The target was a DUF559 domain-containing protein from Alphaproteobacteria, possibly a single domain of it. Its binding site combined an acidic, partly hydrophobic helical surface with a neighbouring strand, and the binder was a nanobody (VHH).

Target sequence: MERFKSRARRLRESQTSAEAKLWQALRNRQLARWKLRRQHPVDRYVVDFATLDGKLIIEVDGVTHSSSAEIERDKARTEVLEACGFRVLRVSNTDVYENLEGVLELIETSLRFE

Starting nanobody: EVQLLESGGGEVQPGGSLRLSCAASGFTVSSSWMSWYRQAPGKQREWVSVILPRGSTLYAESVKGRFTISRDNAKNTLYLQMSSLRAEDTAVYYCARDPSWTSRSPPESWGQGTLVTVKP

Predicted starting complex, target first:
């Protein structure tokens, strides 16, 4: 119980920090025409970033142990978001901290293409 | 006709290194999203790494710090340098062309694969 709560807290803190770092960098990239929104509701979920014009959702995922239940929940979440008309791009917290330029190129080229 | 031909697989001891190559024809590697995938026996194919047209690279968590994706534009060839190999890296490795990489964009083309076996 104690171990589970501590781990969950660490994951939330890591996600929040990486999300903030990515948001700051996205604002500096002149992506304003896409009107990126932070913490945006889509159907039953709140996504880290979304652009309606670009039909793209960006999720910054923390490192977790992969159980069958966790994998199925992630798949179900993605299926719902895609049924709403969005493409879903997932990047890790580590990539945001250690390879921000790669994450930004991935997002930029995803928005430029069909 | 798009063709991808992987080579460089083989048997290696734990901690060893291998360099995989993927010779491409029918398209330009440097203007494409090029990826490596792998499939262990009895497992689903999983993404390993990607190199983007501007040269940025991304890696699956399980291989970060051990694998390096690169390309030689003059030879139209993609590479995967693997080091510090572990038993769980045993798999058939595939290079792939990803014209639009997202959660729903499967690779457009695949190679035949090259087997990497890490012996205990």
């Amino acid at each position: 119980m104690e171990r589970f709560k501590s781990r969950a807290r660490r994951l939330r803190e890591s996600q929040t920090s990486a999300e903030a770092k990515l948001w700051q960098a996205l604002r500096n990239r002149q992506l304003a025409r896409w009107k990126l929104r932070r913490q945006h509701p889509v159907d039953r979920y709140v996504v880290d970033f979304a652009t309606l014009d670009g039909k793209l959702i960006i999720e910054v995922d923390g490192v977790t142990h992969s159980s069958s239940a966790e994998i199925e929940r992630d798949k179900a979440r993605t299926e719902v978001l895609e049924a709403c008309g969005f493409r879903v791009l997932r990047v890790s917290n580590t990539d945001v901290y250690e390879n921000l330029e790669g994450v930004l190129e991935l997002i930029e080229t995803s928005l430029r293409f069909e | 006709e798009v063709q991808l031909l992987e080579s460089g697989g083989g048997e290696v001891q734990p901690g060893g290194s291998l360099r995989l190559s993927c010779a491409a024809s029918g398209f330009t590697v440097s203007s494409s999203w090029m990826s490596w995938y792998r499939q262990a026996p009895g497992k689903q194919r999983e993404w390993v790494s990607v190199i983007l047209p501007r040269g940025s690279t991304l890696y699956a968590e399980s291989v970060k710090g051990r694998f390096t994706i690169s390309r030689d534009n003059a030879k139209n060839t993609l590479y995967l340098q693997m080091s510090s190999l572990r038993a769980e890296d045993t798999a058939v490795y595939y290079c792939a062309r990803d014209p639009s990489w997202t959660s729903r964009s499967p690779p457009e083309s695949w190679g035949q694969g090259t087997l990497v076996t890490v012996k205990p």

Numbering runs sequentially along each chain, not by an antibody scheme. At the start, the nanobody's CDR1 and CDR2 faced the target helix bearing E105, L106, E108 and T109, while CDR3 reached target V88 and L89 in the strand and E82 in another helix. All structures and outcomes here were computed, and none was measured in an experiment. Each trial was built on, and compared with, the best design so far, called the incumbent.

## Trial 1: S103W

S103W in CDR3 was predicted to leave stability about unchanged. Serine had hydrogen-bonded to target E82 and, through both side chain and backbone, to the backbone of target V88. Tryptophan gave up those bonds and lay against target R87, while binder R104 lost its packing on E82. The new packing may have offset the losses. The incumbent kept serine.

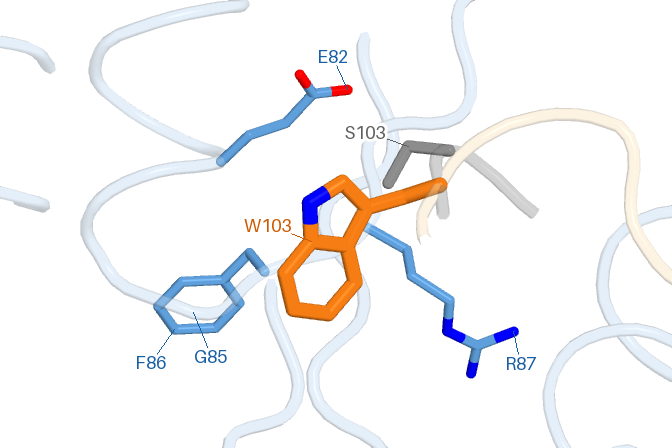
S103W near target E82, F86 and R87, with the old binder laid onto the new pose, the old side chain in gray, the new one in orange and target residues in blue. Dashes in these pictures mark polar contacts in a single prediction; some don't hold up in repeat predictions, and the text doesn't count them.

## Trial 2: S103K

Lysine at the same position, S103K, was expected to hurt. The variant could not be placed reliably on the target, so the fate of serine's bonds to E82 and V88 was unknown. A flexible lysine may have supplied neither serine's short-range hydrogen bonds nor tryptophan's broad packing face. It was dropped.

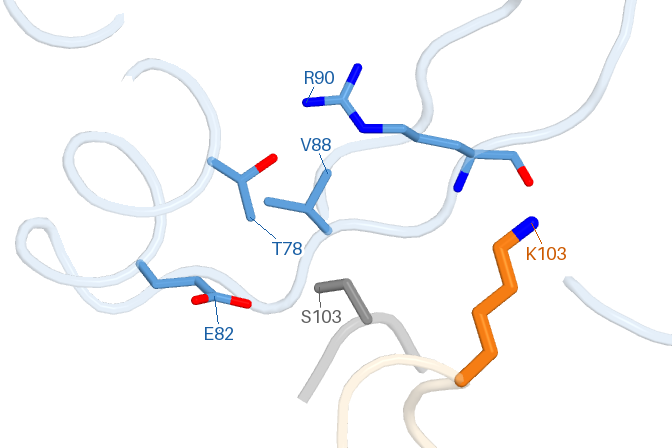
S103K laid onto the earlier design's pose, near target T78, E82, V88 and R90.

## Trial 3: L52F and R54A

Together, the CDR2 substitutions L52F and R54A were predicted to destabilize the complex greatly. In the incumbent, L52 rested on target E105 and L106, and R54 formed salt bridges with target E105 and E108. No dependable pose emerged. Alanine cannot form those bridges and phenylalanine might have crowded the helix, but the trial did not separate their effects. Neither was kept.

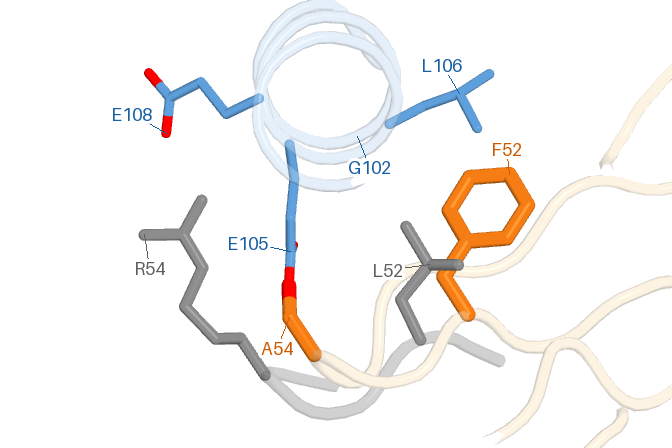
L52F and R54A beside target G102, E105, L106 and E108.

## Trial 4: L52F and T102E

Pairing L52F with T102E in CDR3 was far inferior by the score. Binder T102 had only grazed target R87 and V88, and the variant's contacts were too uncertain to read. Both rejected pairs shared L52F, which cast suspicion on a ring where leucine had fitted against the target helix, although L52F was never tried alone.

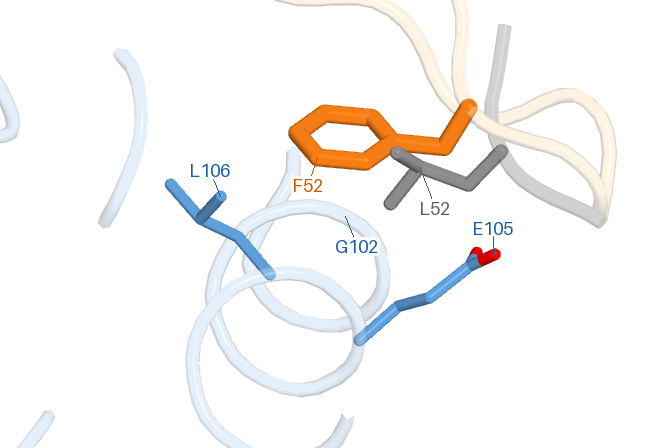
L52F beside target G102, E105 and L106.

## Trial 5: R104N

R104N in CDR3 was expected neither to help nor to hurt. Arginine had packed against target E82 and formed a salt bridge with it. Asparagine kept the packing, made a backbone hydrogen bond to E82 and also met target R87, suggesting that the charge pair was replaceable. The incumbent stood.

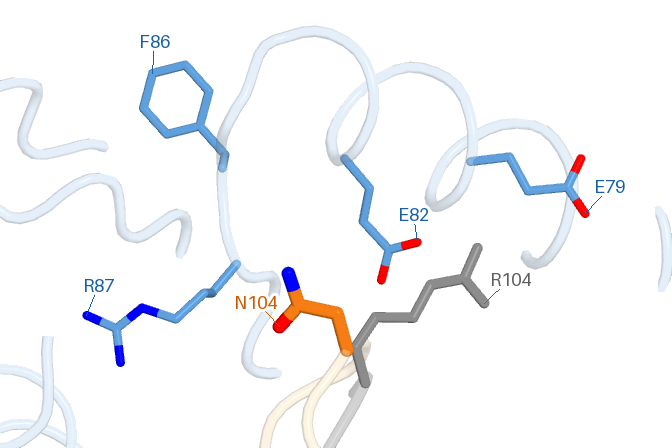
R104N with target E79, E82, F86 and R87.

## Trial 6: S56Y

A large destabilization was predicted for S56Y in CDR2. Serine had sat against target E105, hydrogen-bonding through both backbone and side chain. The tyrosine variant had no trustworthy placement and was discarded. Its long aromatic side chain probably could not fit a hydroxyl into the same close arrangement.

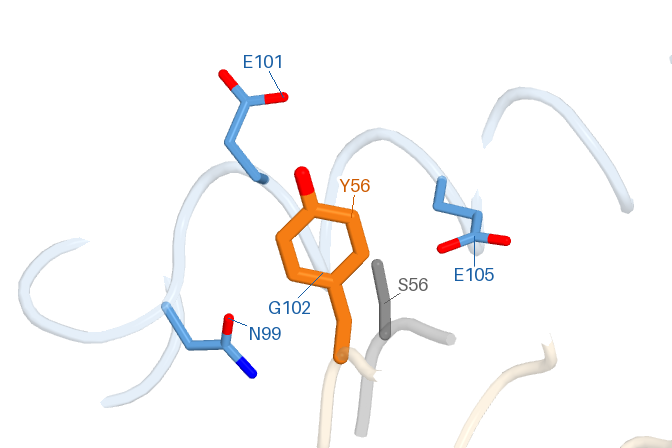
S56Y with target N99, E101, G102 and E105.

## Trial 7: W33P

W33P in CDR1 was predicted to stabilize the complex greatly, and the variant became the incumbent. Tryptophan had packed against target L106 and T109, whereas proline met T109 and the target loop residue F113. Binder P99 also gained contact with F113. The compact ring may have let the nanobody settle better onto this hydrophobic patch.

The gain came despite apparent costs. Binder R54 lost its salt bridge to target E105 and approached the like-charged target R112, and framework K64 lost its hydrogen bond to target S92.

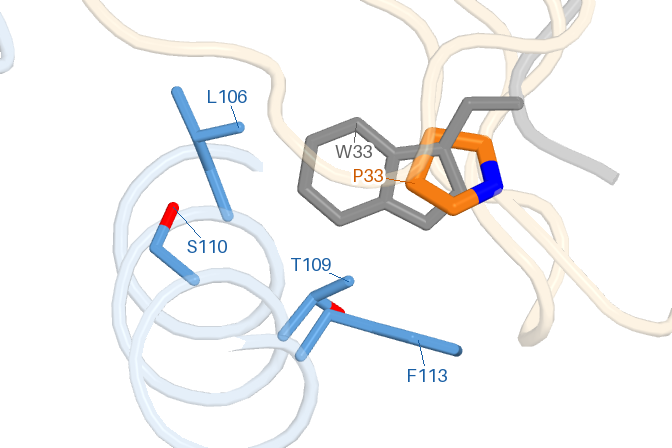
W33P with target L106, T109, S110 and F113.

## Trial 8: P53Y and T102Q

Combining P53Y in CDR2 with T102Q in CDR3 was expected to hurt badly. Binder P53 had only brushed target E105 and T109, while T102 lay against target R87. The variant's pose was unresolved. Losing proline could have reshaped CDR2, or glutamine could have fitted poorly beside the strand, so neither could be singled out. Both were dropped.

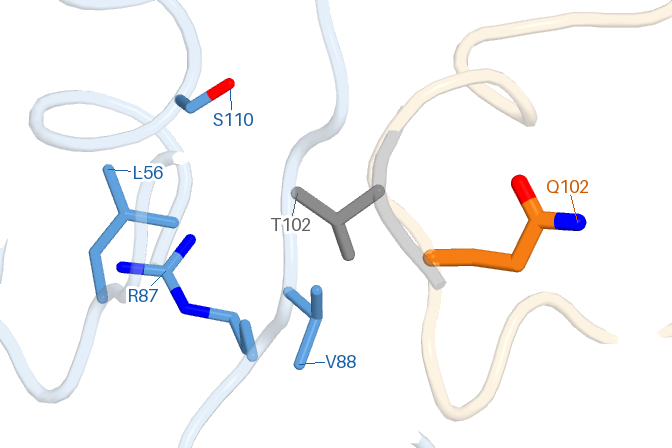
T102Q laid onto the earlier design's pose, near target L56, R87, V88 and S110.

## Trial 9: G55R and T57L

By the score, the CDR2 pair G55R and T57L was far inferior. Binder G55 had made only glancing contact with target E105, and T57 had made a backbone hydrogen bond to target N99. With no reliable new pose, the contacts did not explain so large a loss, though the loop may have needed glycine's backbone freedom. The incumbent was retained.

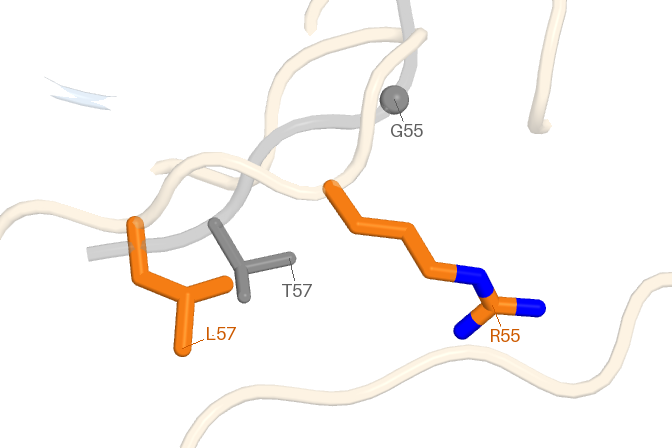
G55R and T57L, with no target residue close enough to be drawn.

## Trial 10: R54H

R54H was predicted to destabilize the complex severely and was not kept. Although near target R29 and R112, the binder's arginine had formed a salt bridge with target E108, along with packing and a backbone hydrogen bond to target E105. The variant could not be positioned with confidence. Histidine, shorter and mostly uncharged, probably could not sustain the bridge.

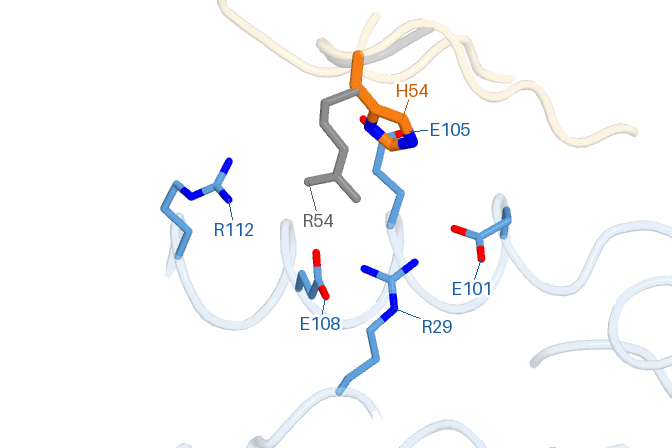
R54H laid onto the earlier design's pose, near target R29, E105, E108 and R112.

## Trial 11: R54N

Asparagine at that position, R54N, was also far inferior by the score, and its binding geometry remained uncertain. An amide can donate hydrogen bonds but lacks the reach and charge that arginine had offered target E108. Polarity alone appeared insufficient, and arginine stayed.

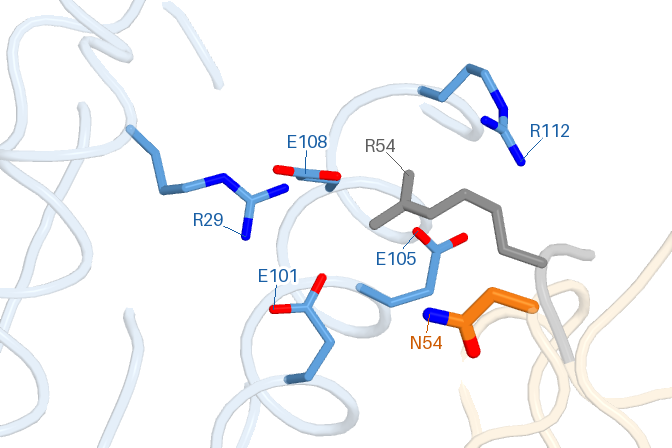
R54N near target R29, E105, E108 and R112.

## Trial 12: S56N and P99R

S56N in CDR2 and P99R in CDR3 were together expected to help, and both entered the incumbent. Asparagine lost serine's backbone bond and packing with target E105, but kept a hydrogen bond to it and added packing on target E101 and G102. Binder L58 also gained contact with G102, while R99 lay against target F113 as proline had. The contact changes clustered in CDR2, but the benefit could not be assigned to either substitution alone.

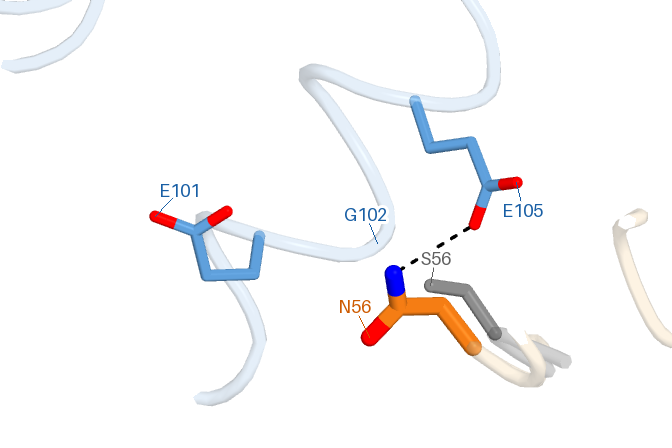
S56N with target E101, G102 and E105.

## Trial 13: W101L

W101L in CDR3 was superior by the score and was carried forward. Tryptophan had touched target L89 and L106, and leucine kept only L106. Binder S100 gained packing on target S110, while binder R99 lost contact with target F113. A smaller hydrophobic side chain may have let CDR3 sit more comfortably against the helix.

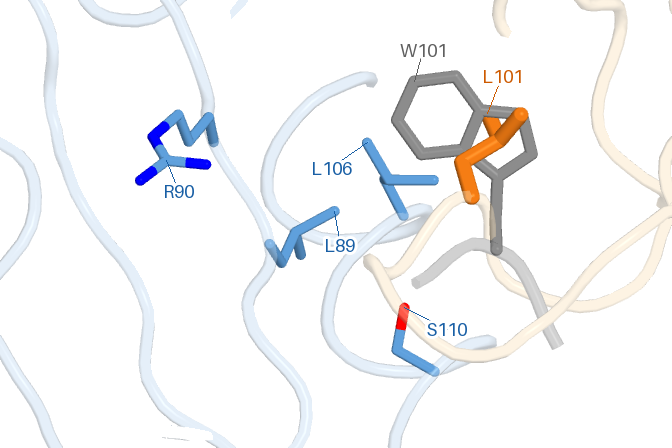
W101L with target L89, R90, L106 and S110.

## Trial 14: S103T

No appreciable change in stability was predicted for S103T. Threonine preserved serine's hydrogen bonds to target E82 and the V88 backbone, though not its packing on V88. The shared hydroxyl probably accounted for the tie, and the incumbent kept serine.

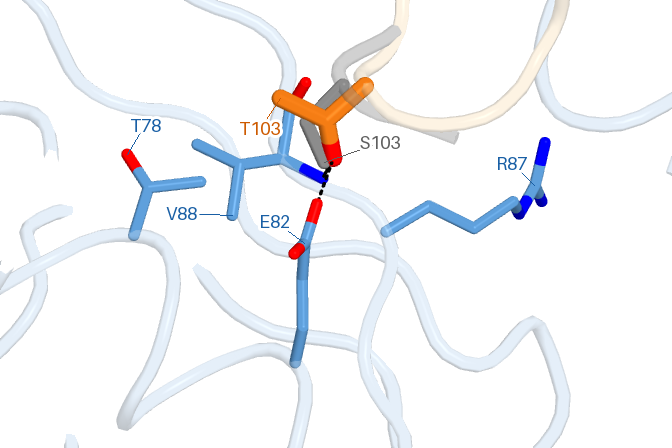
S103T with target T78, E82, R87 and V88.

## Trial 15: R54M

R54M was expected to hurt greatly and was rejected. Arginine had still been packing on target E105 and pairing with target E108, whereas the variant yielded no credible pose. Methionine offers a long, flexible chain without a charge, so this result, alongside histidine and asparagine, pointed to arginine's charged tip as the important feature.

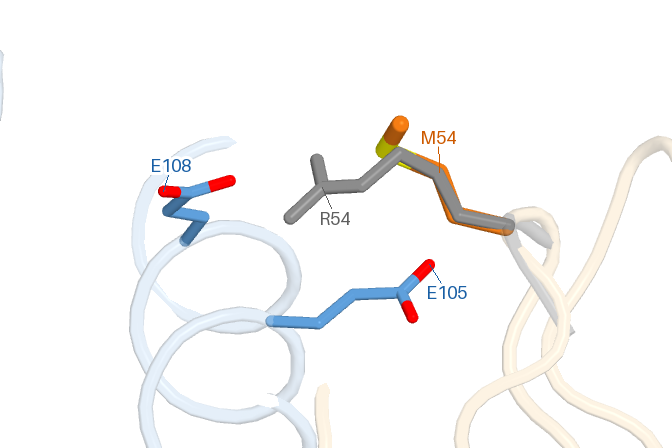
R54M laid onto the earlier design's pose, beside target E105 and E108.

## Trial 16: N56H

N56H was about level with the incumbent by the score. Histidine kept asparagine's packing on target E101 and G102 and its hydrogen bond to target E105, and added a backbone bond to E105 without evident benefit. Either medium-sized polar residue seemed to fit, and asparagine remained.

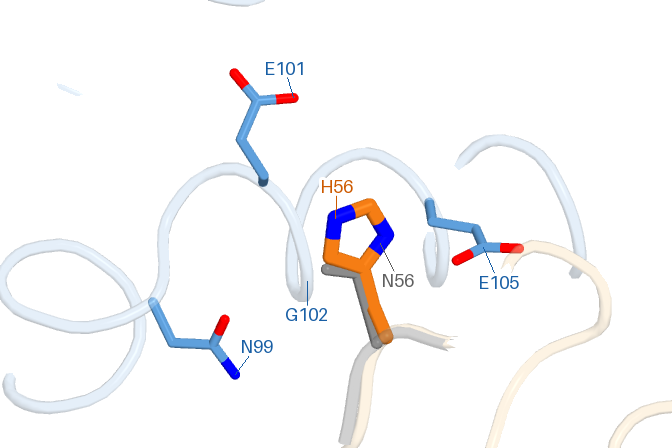
N56H with target N99, E101, G102 and E105.

## The resulting design

The best design came from trial 13 and carried W33P, S56N, P99R and W101L. It was far superior to the start by the score, with a confidently predicted interface.

Final nanobody: EVQLLESGGGEVQPGGSLRLSCAASGFTVSSSPMSWYRQAPGKQREWVSVILPRGNTLYAESVKGRFTISRDNAKNTLYLQMSSLRAEDTAVYYCARDRSLTSRSPPESWGQGTLVTVKP

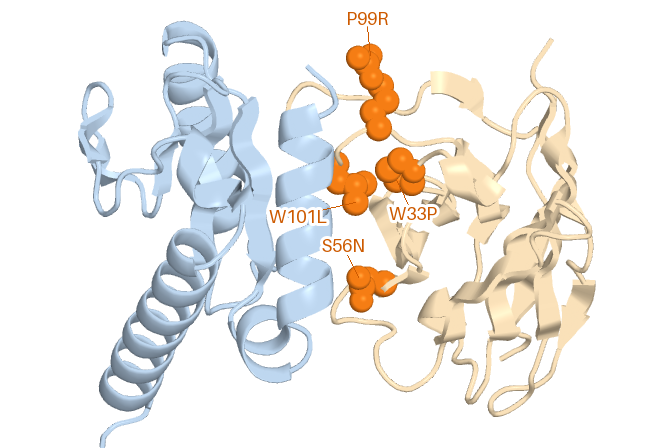
The whole final complex, with the target in pale blue, the binder in pale orange and the side chains that differ from the start as orange spheres.

The predictions favored a CDR2 matched to the target's acidic helix: arginine at binder position 54 to pair with E108, and a small or medium polar residue at 56 to hydrogen-bond with E105. Against target L106, T109 and F113, they preferred compact hydrophobic residues to tryptophan, namely proline at binder position 33 and leucine at 101. Binder L52 and L58 added packing, and K64 paired with target D95, though none of these was tested alone.

At the strand, serine or threonine at binder position 103 bonded to target V88 and nearby E82. This end was more tolerant, accepting tryptophan at 103 or asparagine at 104 without gain. The predictions argued against replacing R54, placing tyrosine at 56 or placing lysine at 103. From paired substitutions only, they also suggested caution with larger residues at binder positions 52, 53, 55, 57 and 102.